Side-chain replacements in a minibinder against SarZ

The target is the HTH-type transcriptional regulator SarZ from Bacteroidales.

Target sequence: MEQKNTQRVDNLIWRVAKQLNKRKRAVLEEFDLTCSQYDLLAAIWQSTREKKGVIQVDLAERTQIDPMTTSTILRNLQKRNLIIRERGLVNTRTVEIELTYSGSRLYQIAKKQIDQMREETYQSVDQQQIISQLLILSNKLNKSNH

Starting binder sequence: MSEAERELDREIAALVDEAAEDLRKIFGYTDEEVRQFYREFEEEKAKHGGQMSMRQAHRFIVRVLIEVEDQQ

The two are predicted to dock like this:
């Protein structure tokens, strides 16, 4: 009984994650953005709101995208003039990442559509219950990484 | 003063004009709000001695867009 439920939970988490990613990808297609490109733009935007210098290591950690993939995506975003990479104002040995106007505009317009998709996705679902159980699981997994 | 500086000023002005257009059409700014945006741009430019880099222009506009998000 318990083993059957654990397999069912694990399979559902993977299936739901794939379904959510498919919906996100479909929304972002209008903006010529991959999910990872959007996630990095969102991370840069949020870090900018927090008034922190934004460096690649922090973006990779915030998005859970591996460092090499993060570097490749940031170069592509820069080529599209959506971000700027410049030496830090305080620590000039670091390269800081900033949104251009075009990158900020694109992010905000895409975010509105992503937010609408999320509202539709979670309609009639008990979001607080899902959040509560996922936080318990996430905390347990973080403690077990040692 | 120099042609390079005048060209940069024209590029920044074009960027600010594009942002103002988007503030009106996409973000619903009234004419008064657009006039305030231009006043804030001139104030920011004055803080930099009357000469702004492209990086500084982008940072100003991004700050405005953050304020737009906070108001929604």
């Amino acid at each position: 009984m318990e083993q059957k439920n654990t397999q069912r939970v694990d399979n559902l988490i993977w299936r739901v994650a794939k379904q959510l990613n498919k919906r996100k990808r479909a929304v972002l297609e209008e903006f010529d953005l991959t999910c990872s490109q959007y996630d990095l733009l969102a991370a840069i935007w949020q870090s900018t709101r927090e008034k922190k210098g934004v460096i690649q290591v922090d973006l990779a950690e915030r998005t859970q995208i591996d460092p090499m993939t993060t570097s490749t995506i940031l170069r592509n975003l820069q080529k599209r003039n959506l971000i700027i990479r410049e030496r830090g104002l305080v620590n000039t040995r670091t390269v800081e990442i900033e949104l251009t106007y075009s990158g900020s505009r694109l992010y905000q317009i895409a975010k509105k559509q992503i937010d609408q998709m999320r509202e539709e996705t979670y309609q009639s679902v008990d979001q607080q219950q899902i959040i509560s159980q996922l936080l318990i699981l996430s905390n347990k997994l973080n403690k077990s990484n040692h | 003063m120099s042609e390079a500086e005048r060209e940069l000023d024209r590029e920044i002005a074009a960027l600010v004009d594009e942002a103002a257009e988007d503030l009106r059409k996409i973000f619903g700014y009234t004419d008064e709000e657009v006039r305030q945006f231009y006043r804030e741009f001139e104030e920011e430019k004055a803080k930099h001695g009357g000469q702004m880099s492209m990086r500084q222009a982008h940072r100003f506009i991004v700050r405005v867009l953050i304020e737009v998000e906070d108001q929604q």

All structures and binding effects described here are computational predictions, not experimental measurements.

The first step makes four replacements in the starting binder, which is the current lead: A19I, D22W, I26L and E69I. This variant is a far weaker predicted binder. In the lead, A19 rests against target Y101, D22 hydrogen-bonds to that tyrosine and pairs with target R105, and I26 grazes target R105 and I109. Binder E69 makes polar contacts with target W45 and R49. Removing two acidic partners of target arginines could be costly, but the variant cannot be placed reliably, and no single replacement can be blamed.

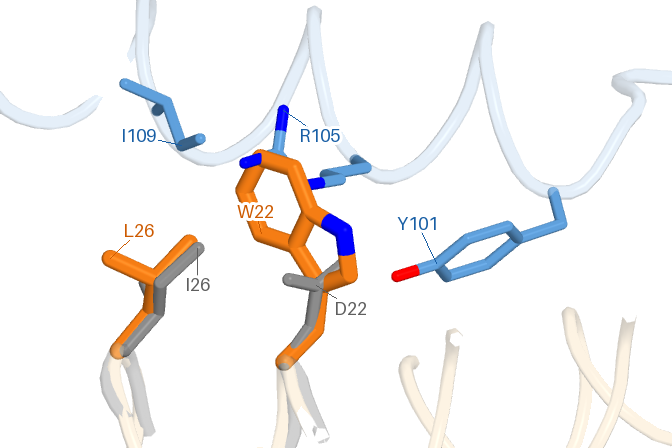
D22W and I26L, overlaid on the starting pose near target Y101, R105 and I109, with old side chains gray, new ones orange and target residues blue. Dashes in these pictures mark polar contacts in a single prediction; the text goes by what most predictions agree on, which may be fewer bonds.

The L15H variant is predicted to associate less readily than the current lead. Leucine in the binder's first helix lies against target Y101, whereas histidine hardly reaches it, and binder D22 also stops packing on that ring. A nonpolar side chain seems to suit this edge of the tyrosine better than a polar ring does.

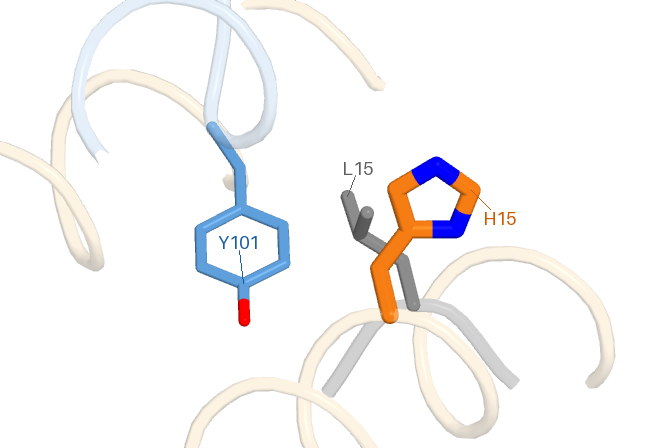
L15H beside target Y101.

Once A19W is in the sequence, predicted affinity is far lower. Alanine presents only a methyl group to target Y101, and the much larger indole may not fit in the same space. Crowding remains an inference, since the variant has no dependable bound structure.

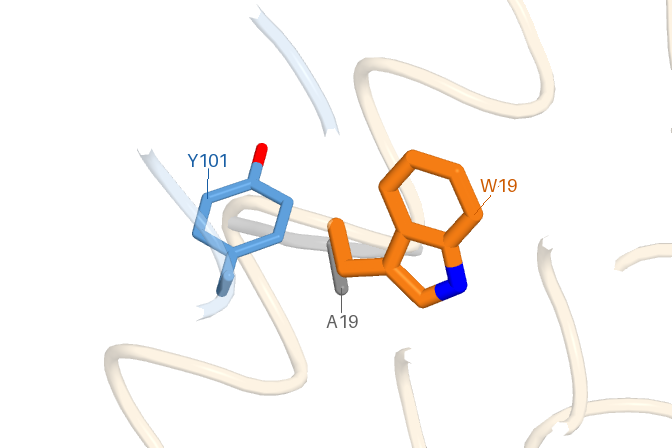
A19W beside target Y101.

There is reason to expect that A19N makes binding much weaker. Asparagine still meets target Y101, but packing is lost between binder D22 and that ring, and between binder H58 and target I84. The amide probably adds unwanted bulk while burying polar atoms where a methyl group used to sit.

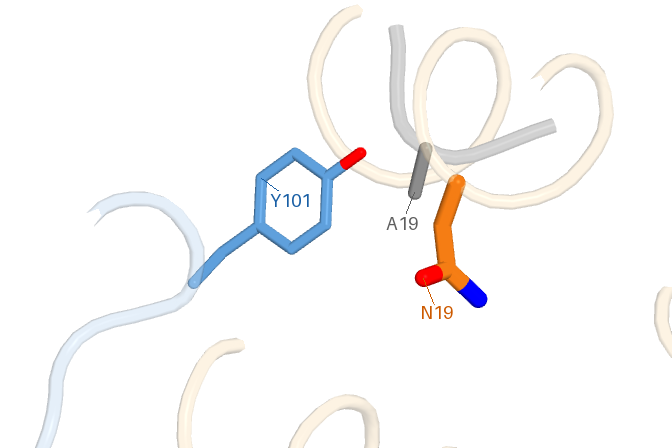
A19N beside target Y101.

E21R probably improves binding, according to the prediction, and is carried forward into the current lead. Neither side chain at this first-helix position keeps a steady contact with the target. Elsewhere, binder R55 gains packing on target I84, while binder H58 shifts its packing from target I84 to Y101. These small rearrangements do not clearly explain the gain.

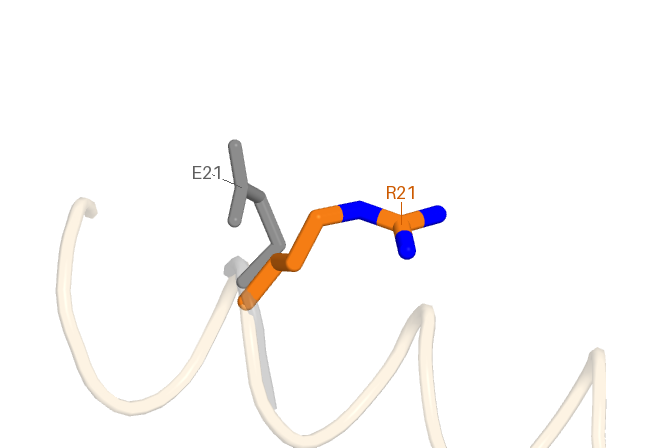
E21R on the binder, with no target residue near enough to draw.

The next step combines E18Q, A19K, R55K and L65V. As a variant of the current lead, this is a far weaker binder in the model. R55, in the binder's third helix, lies across target I84, E86 and L89, hydrogen-bonds to the backbone of target R87 and pairs with target E98. Lysine, lacking arginine's broad guanidinium group, only pairs with target E96 and touches E98. Binder Q18 and K19 still meet target Y101, but V65 loses target S104. Any of the four replacements could contribute to the loss.

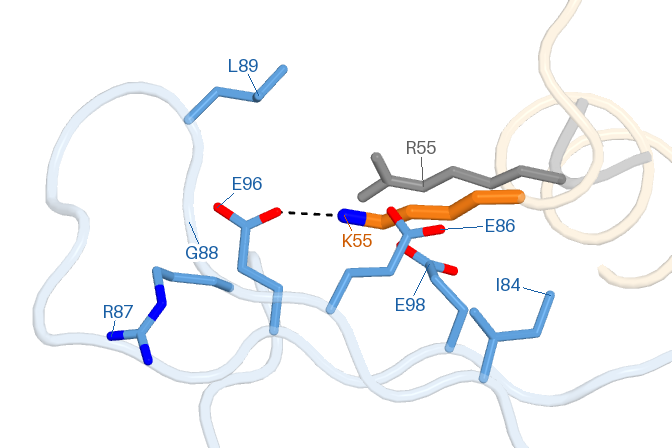
R55K among target I84, E86, R87, L89, E96 and E98.

The A19L variant is expected to associate less readily than the current lead. Leucine keeps the contact with target Y101, but binder D22 again loses its packing there. The penalty is milder than for asparagine or tryptophan, which suggests that a flexible nonpolar group is easier to accommodate, although the site appears sized for alanine.

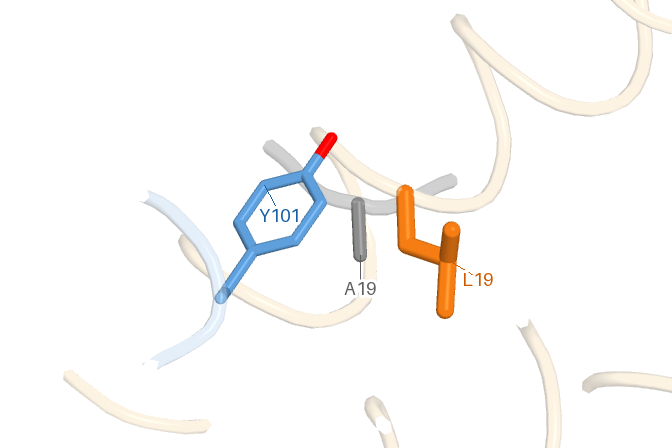
A19L beside target Y101.

With I66R in the sequence, computed affinity is far lower. Isoleucine in the third helix nestles against target W45, T48 and R49. Arginine adds hydrogen bonds to target T48 and the W45 backbone, but it also brings a positive charge close to target R49. Repulsion and the loss of a compact nonpolar group plausibly outweigh the new bonds.

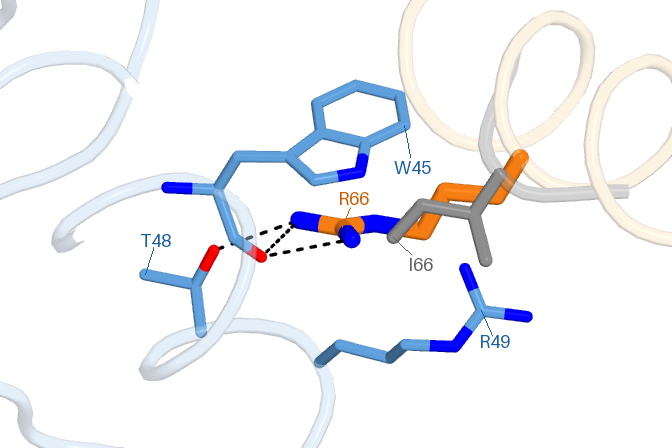
I66R with target W45, T48 and R49.

L65Q can be expected to make binding weaker. This third-helix leucine spans target W45, Y101 and S104. Glutamine keeps the tyrosine contact and hydrogen-bonds to the serine but lets go of the tryptophan, while binder E69 loses its polar links to target W45 and R49. A hydrogen bond seems a poor exchange for nonpolar packing against two aromatic rings.

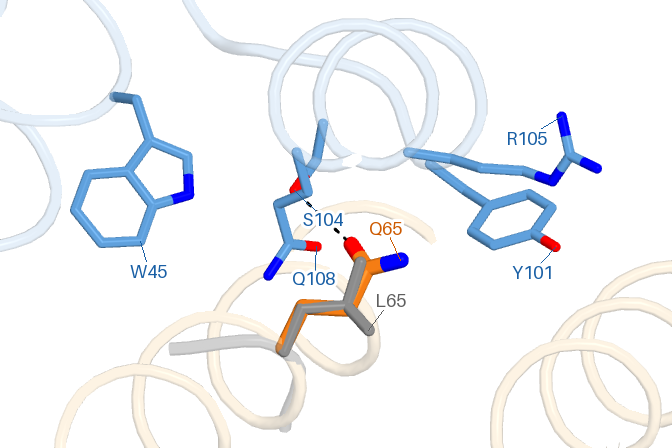
L65Q with target W45, Y101, S104, R105 and Q108.

Q36E probably makes little difference to predicted binding. The position lies in the binder's second helix, and neither glutamine nor glutamate engages the target consistently, so the added charge has no obvious partner. The current lead keeps Q36.

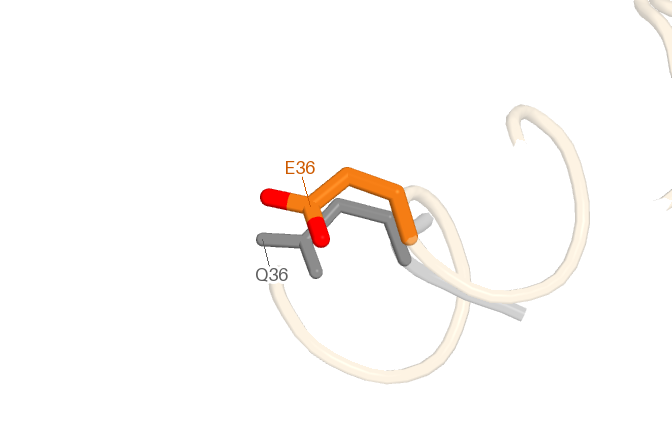
Q36E on the binder, with no target residue within drawing range.

As a variant of the current lead, the combination of E18V, D22E, L65D and I66V is a weaker predicted binder. Binder V18 scarcely reaches target Y101, and E22 keeps its hydrogen bond to that tyrosine but loses the salt bridge to target R105. Binder D65 now pairs with that arginine and bonds to target S104, giving up leucine's packing, while the shorter V66 loses target T48. Thinner packing may explain the result, though the four effects cannot be separated.

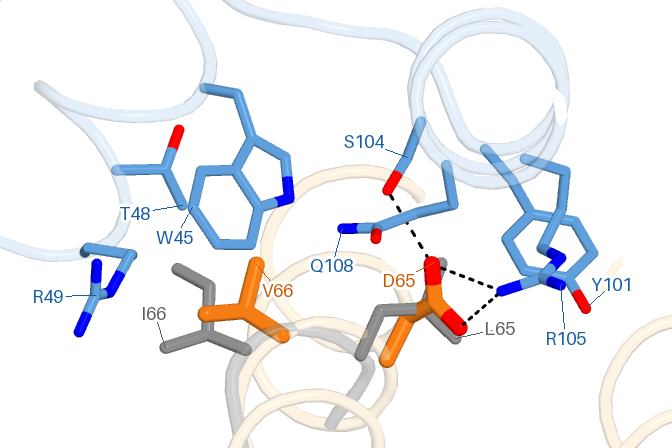
L65D and I66V with target W45, T48, R49, Y101, S104 and R105.

The L65I variant is modelled as associating less readily than the current lead. Isoleucine retains target W45 and Y101 but no longer touches S104. Because the two side chains are equal in size and similarly nonpolar, shape is the likely cause: isoleucine branches closer to the backbone and fills the space differently.

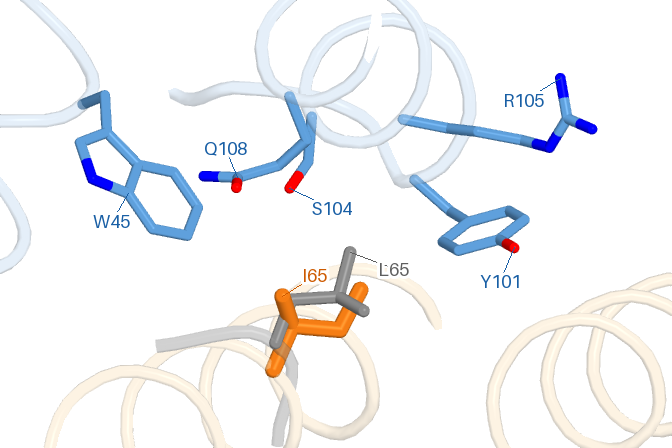
L65I with target W45, Y101, S104, R105 and Q108.

Once F27W is in place, predicted affinity is higher, and the replacement joins the current lead. Both aromatic side chains lean on target Q108 from the first helix. The larger indole may cover the glutamine more fully, but no new contact appears and binder I66 loses its contact with target T48, so the reason is uncertain.

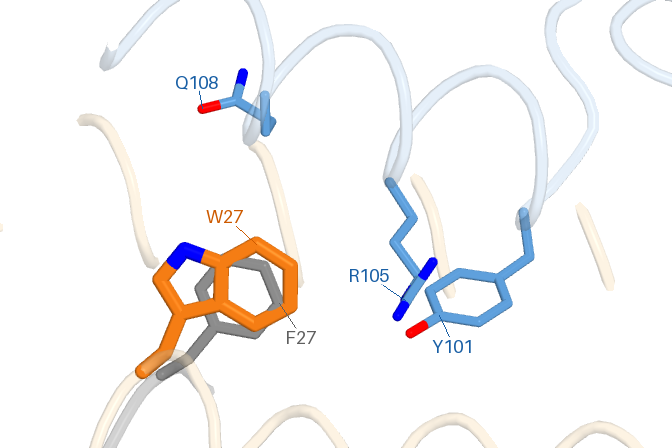
F27W near target Y101, R105 and Q108.

There is reason to expect that R59F weakens binding. The third-helix arginine lies against target E98 and forms a salt bridge with it. Phenylalanine cannot pair with the carboxylate and only brushes target T48, so it appears to surrender an interaction while receiving little in return.

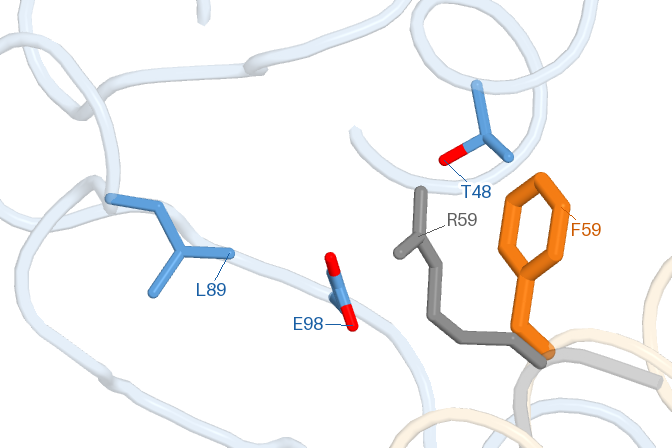
R59F near target T48, L89 and E98.

Together, A4K, I26R, I61G and D70N probably improve binding, as modelled, and all four enter the current lead. Where I26 only skimmed the surface, R26 lies along target Q108 and I109 and hydrogen-bonds to the glutamine, despite the nearby positive charge of target R105. Binder K4 has no lasting target contact, G61 largely gives up target Y101, and N70 holds target R49 by a hydrogen bond instead of a salt bridge. Binder L65 also shifts from target W45 to Q108, which binder W27 no longer packs against. The arginine's contacts are suggestive, but this step cannot assign the credit.

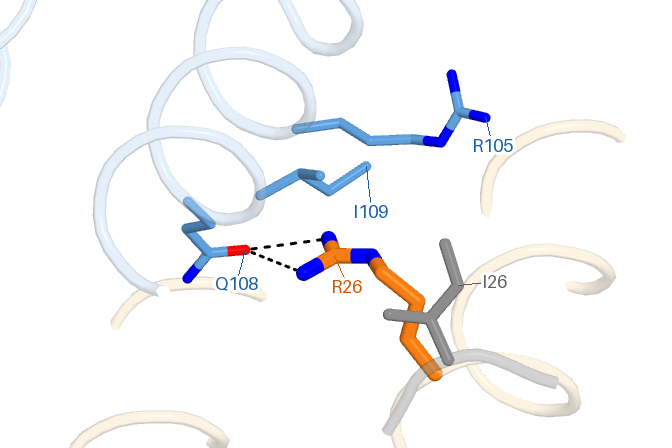
I26R with target R105, Q108 and I109.

As a variant of the current lead, G61L is predicted to be about equally effective. Leucine restores packing on target Y101 from the third helix, and binder E18 regains its contact with that ring. More contacts need not mean a better design, and bulk here appears optional. The lead keeps G61.

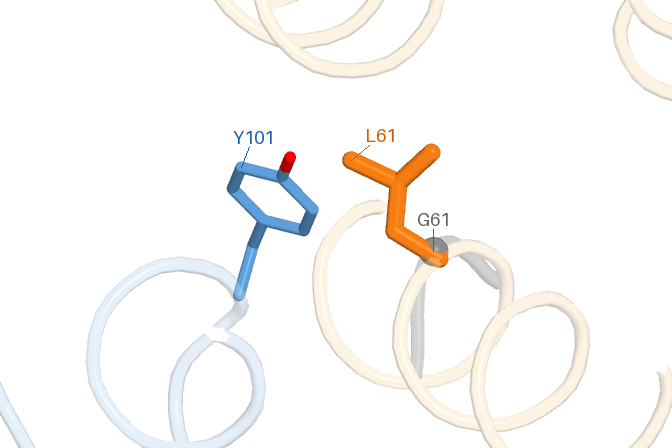
G61L beside target Y101.

The R59Y variant is computed to associate about as readily as the current lead, which retains R59. Tyrosine loses the salt bridge to target E98 but settles against target T48, while binder R63 gains a hydrogen bond to that threonine's backbone. These contacts may supply compensation that phenylalanine lacks, although the two aromatic replacements are made in different leads.

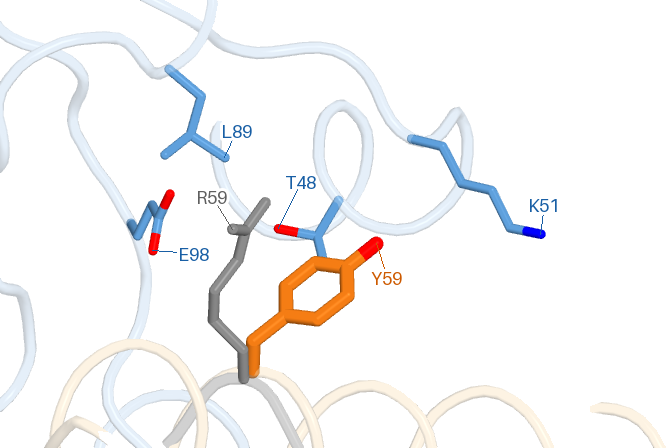
R59Y near target T48, K51, L89 and E98.

With L65V in the sequence, expected affinity is lower. Valine still touches target Y101, S104 and Q108 and adds W45, but the backbone hydrogen bond to target Q108 disappears. Binder R26 also loses its bond to that glutamine, and binder D22 and I66 lose some packing. As with isoleucine, branching near the backbone may alter how the surrounding interface sits.

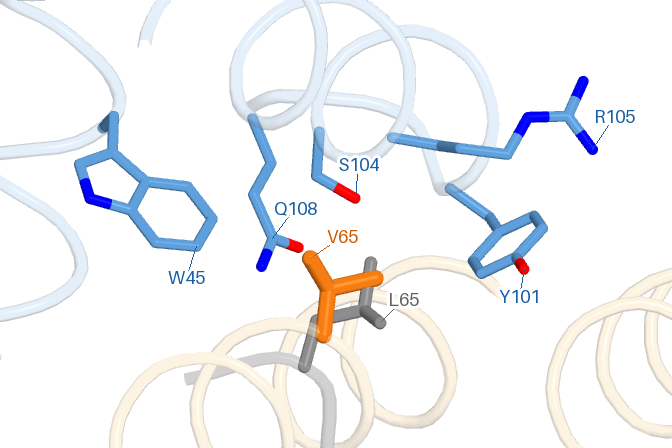
L65V with target W45, Y101, S104, R105 and Q108.

N70D probably leaves predicted binding about the same, so the current lead keeps N70. Aspartate turns the hydrogen bond with target R49 back into a salt bridge, while binder E69 loses its own bridge to that arginine. The changes may cancel, which suggests that D70N contributes little to the earlier combined gain.

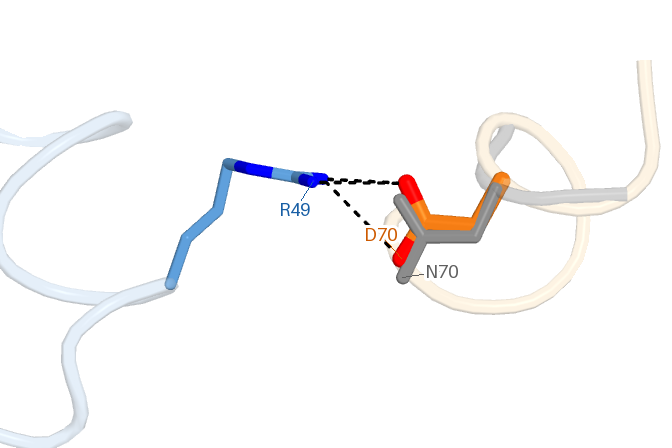
N70D beside target R49.

The best design overall carries A4K, E21R, I26R, F27W, I61G and D70N. It is predicted to bind far better than the starting binder, and its interface is modelled with confidence.

Final binder sequence: MSEKERELDREIAALVDEAARDLRKRWGYTDEEVRQFYREFEEEKAKHGGQMSMRQAHRFGVRVLIEVENQQ

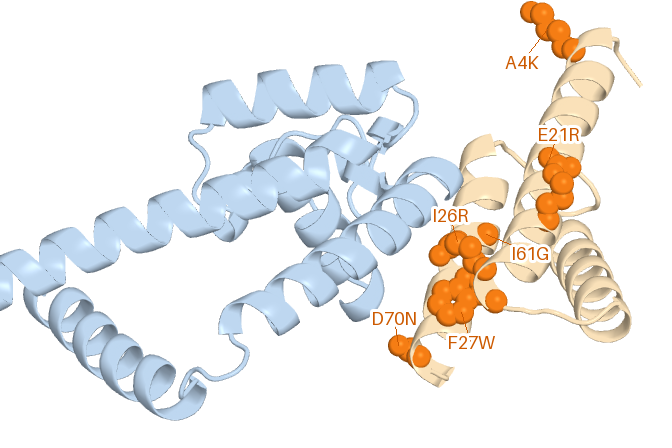
The whole final complex, with the target pale blue, the binder pale orange and side chains that differ from the start shown as orange spheres.

The predictions favor a binder whose first and third helices fit closely around target Y101. On the first helix, that means a small alanine at 19, leucine rather than histidine at 15, and D22 linking target Y101 and R105. Arginine at 21 and tryptophan at 27 each help, for reasons the contacts leave open. Binder R26 extends the interface across target Q108 and I109, although it is only tested alongside other replacements.

On the third helix, the predictions favor leucine at 65 against target Y101, S104 and Q108, and nonpolar isoleucine at 66 against target W45, T48 and R49. In the best design, R55 reaches the acidic target residues E96 and E98, H58 bonds to the backbone of target Y101, and E69 and N70 engage target R49. There is some freedom: binder position 59 accepts arginine or tyrosine, 61 glycine or leucine, and 70 asparagine or aspartate.

The predictions argue against larger side chains at binder position 19, polar or beta-branched ones at 65, phenylalanine at 59, and arginine at 66 beside target R49. At these close-fitting sites, preserving shape and nonpolar packing appears to matter more than adding hydrogen bonds.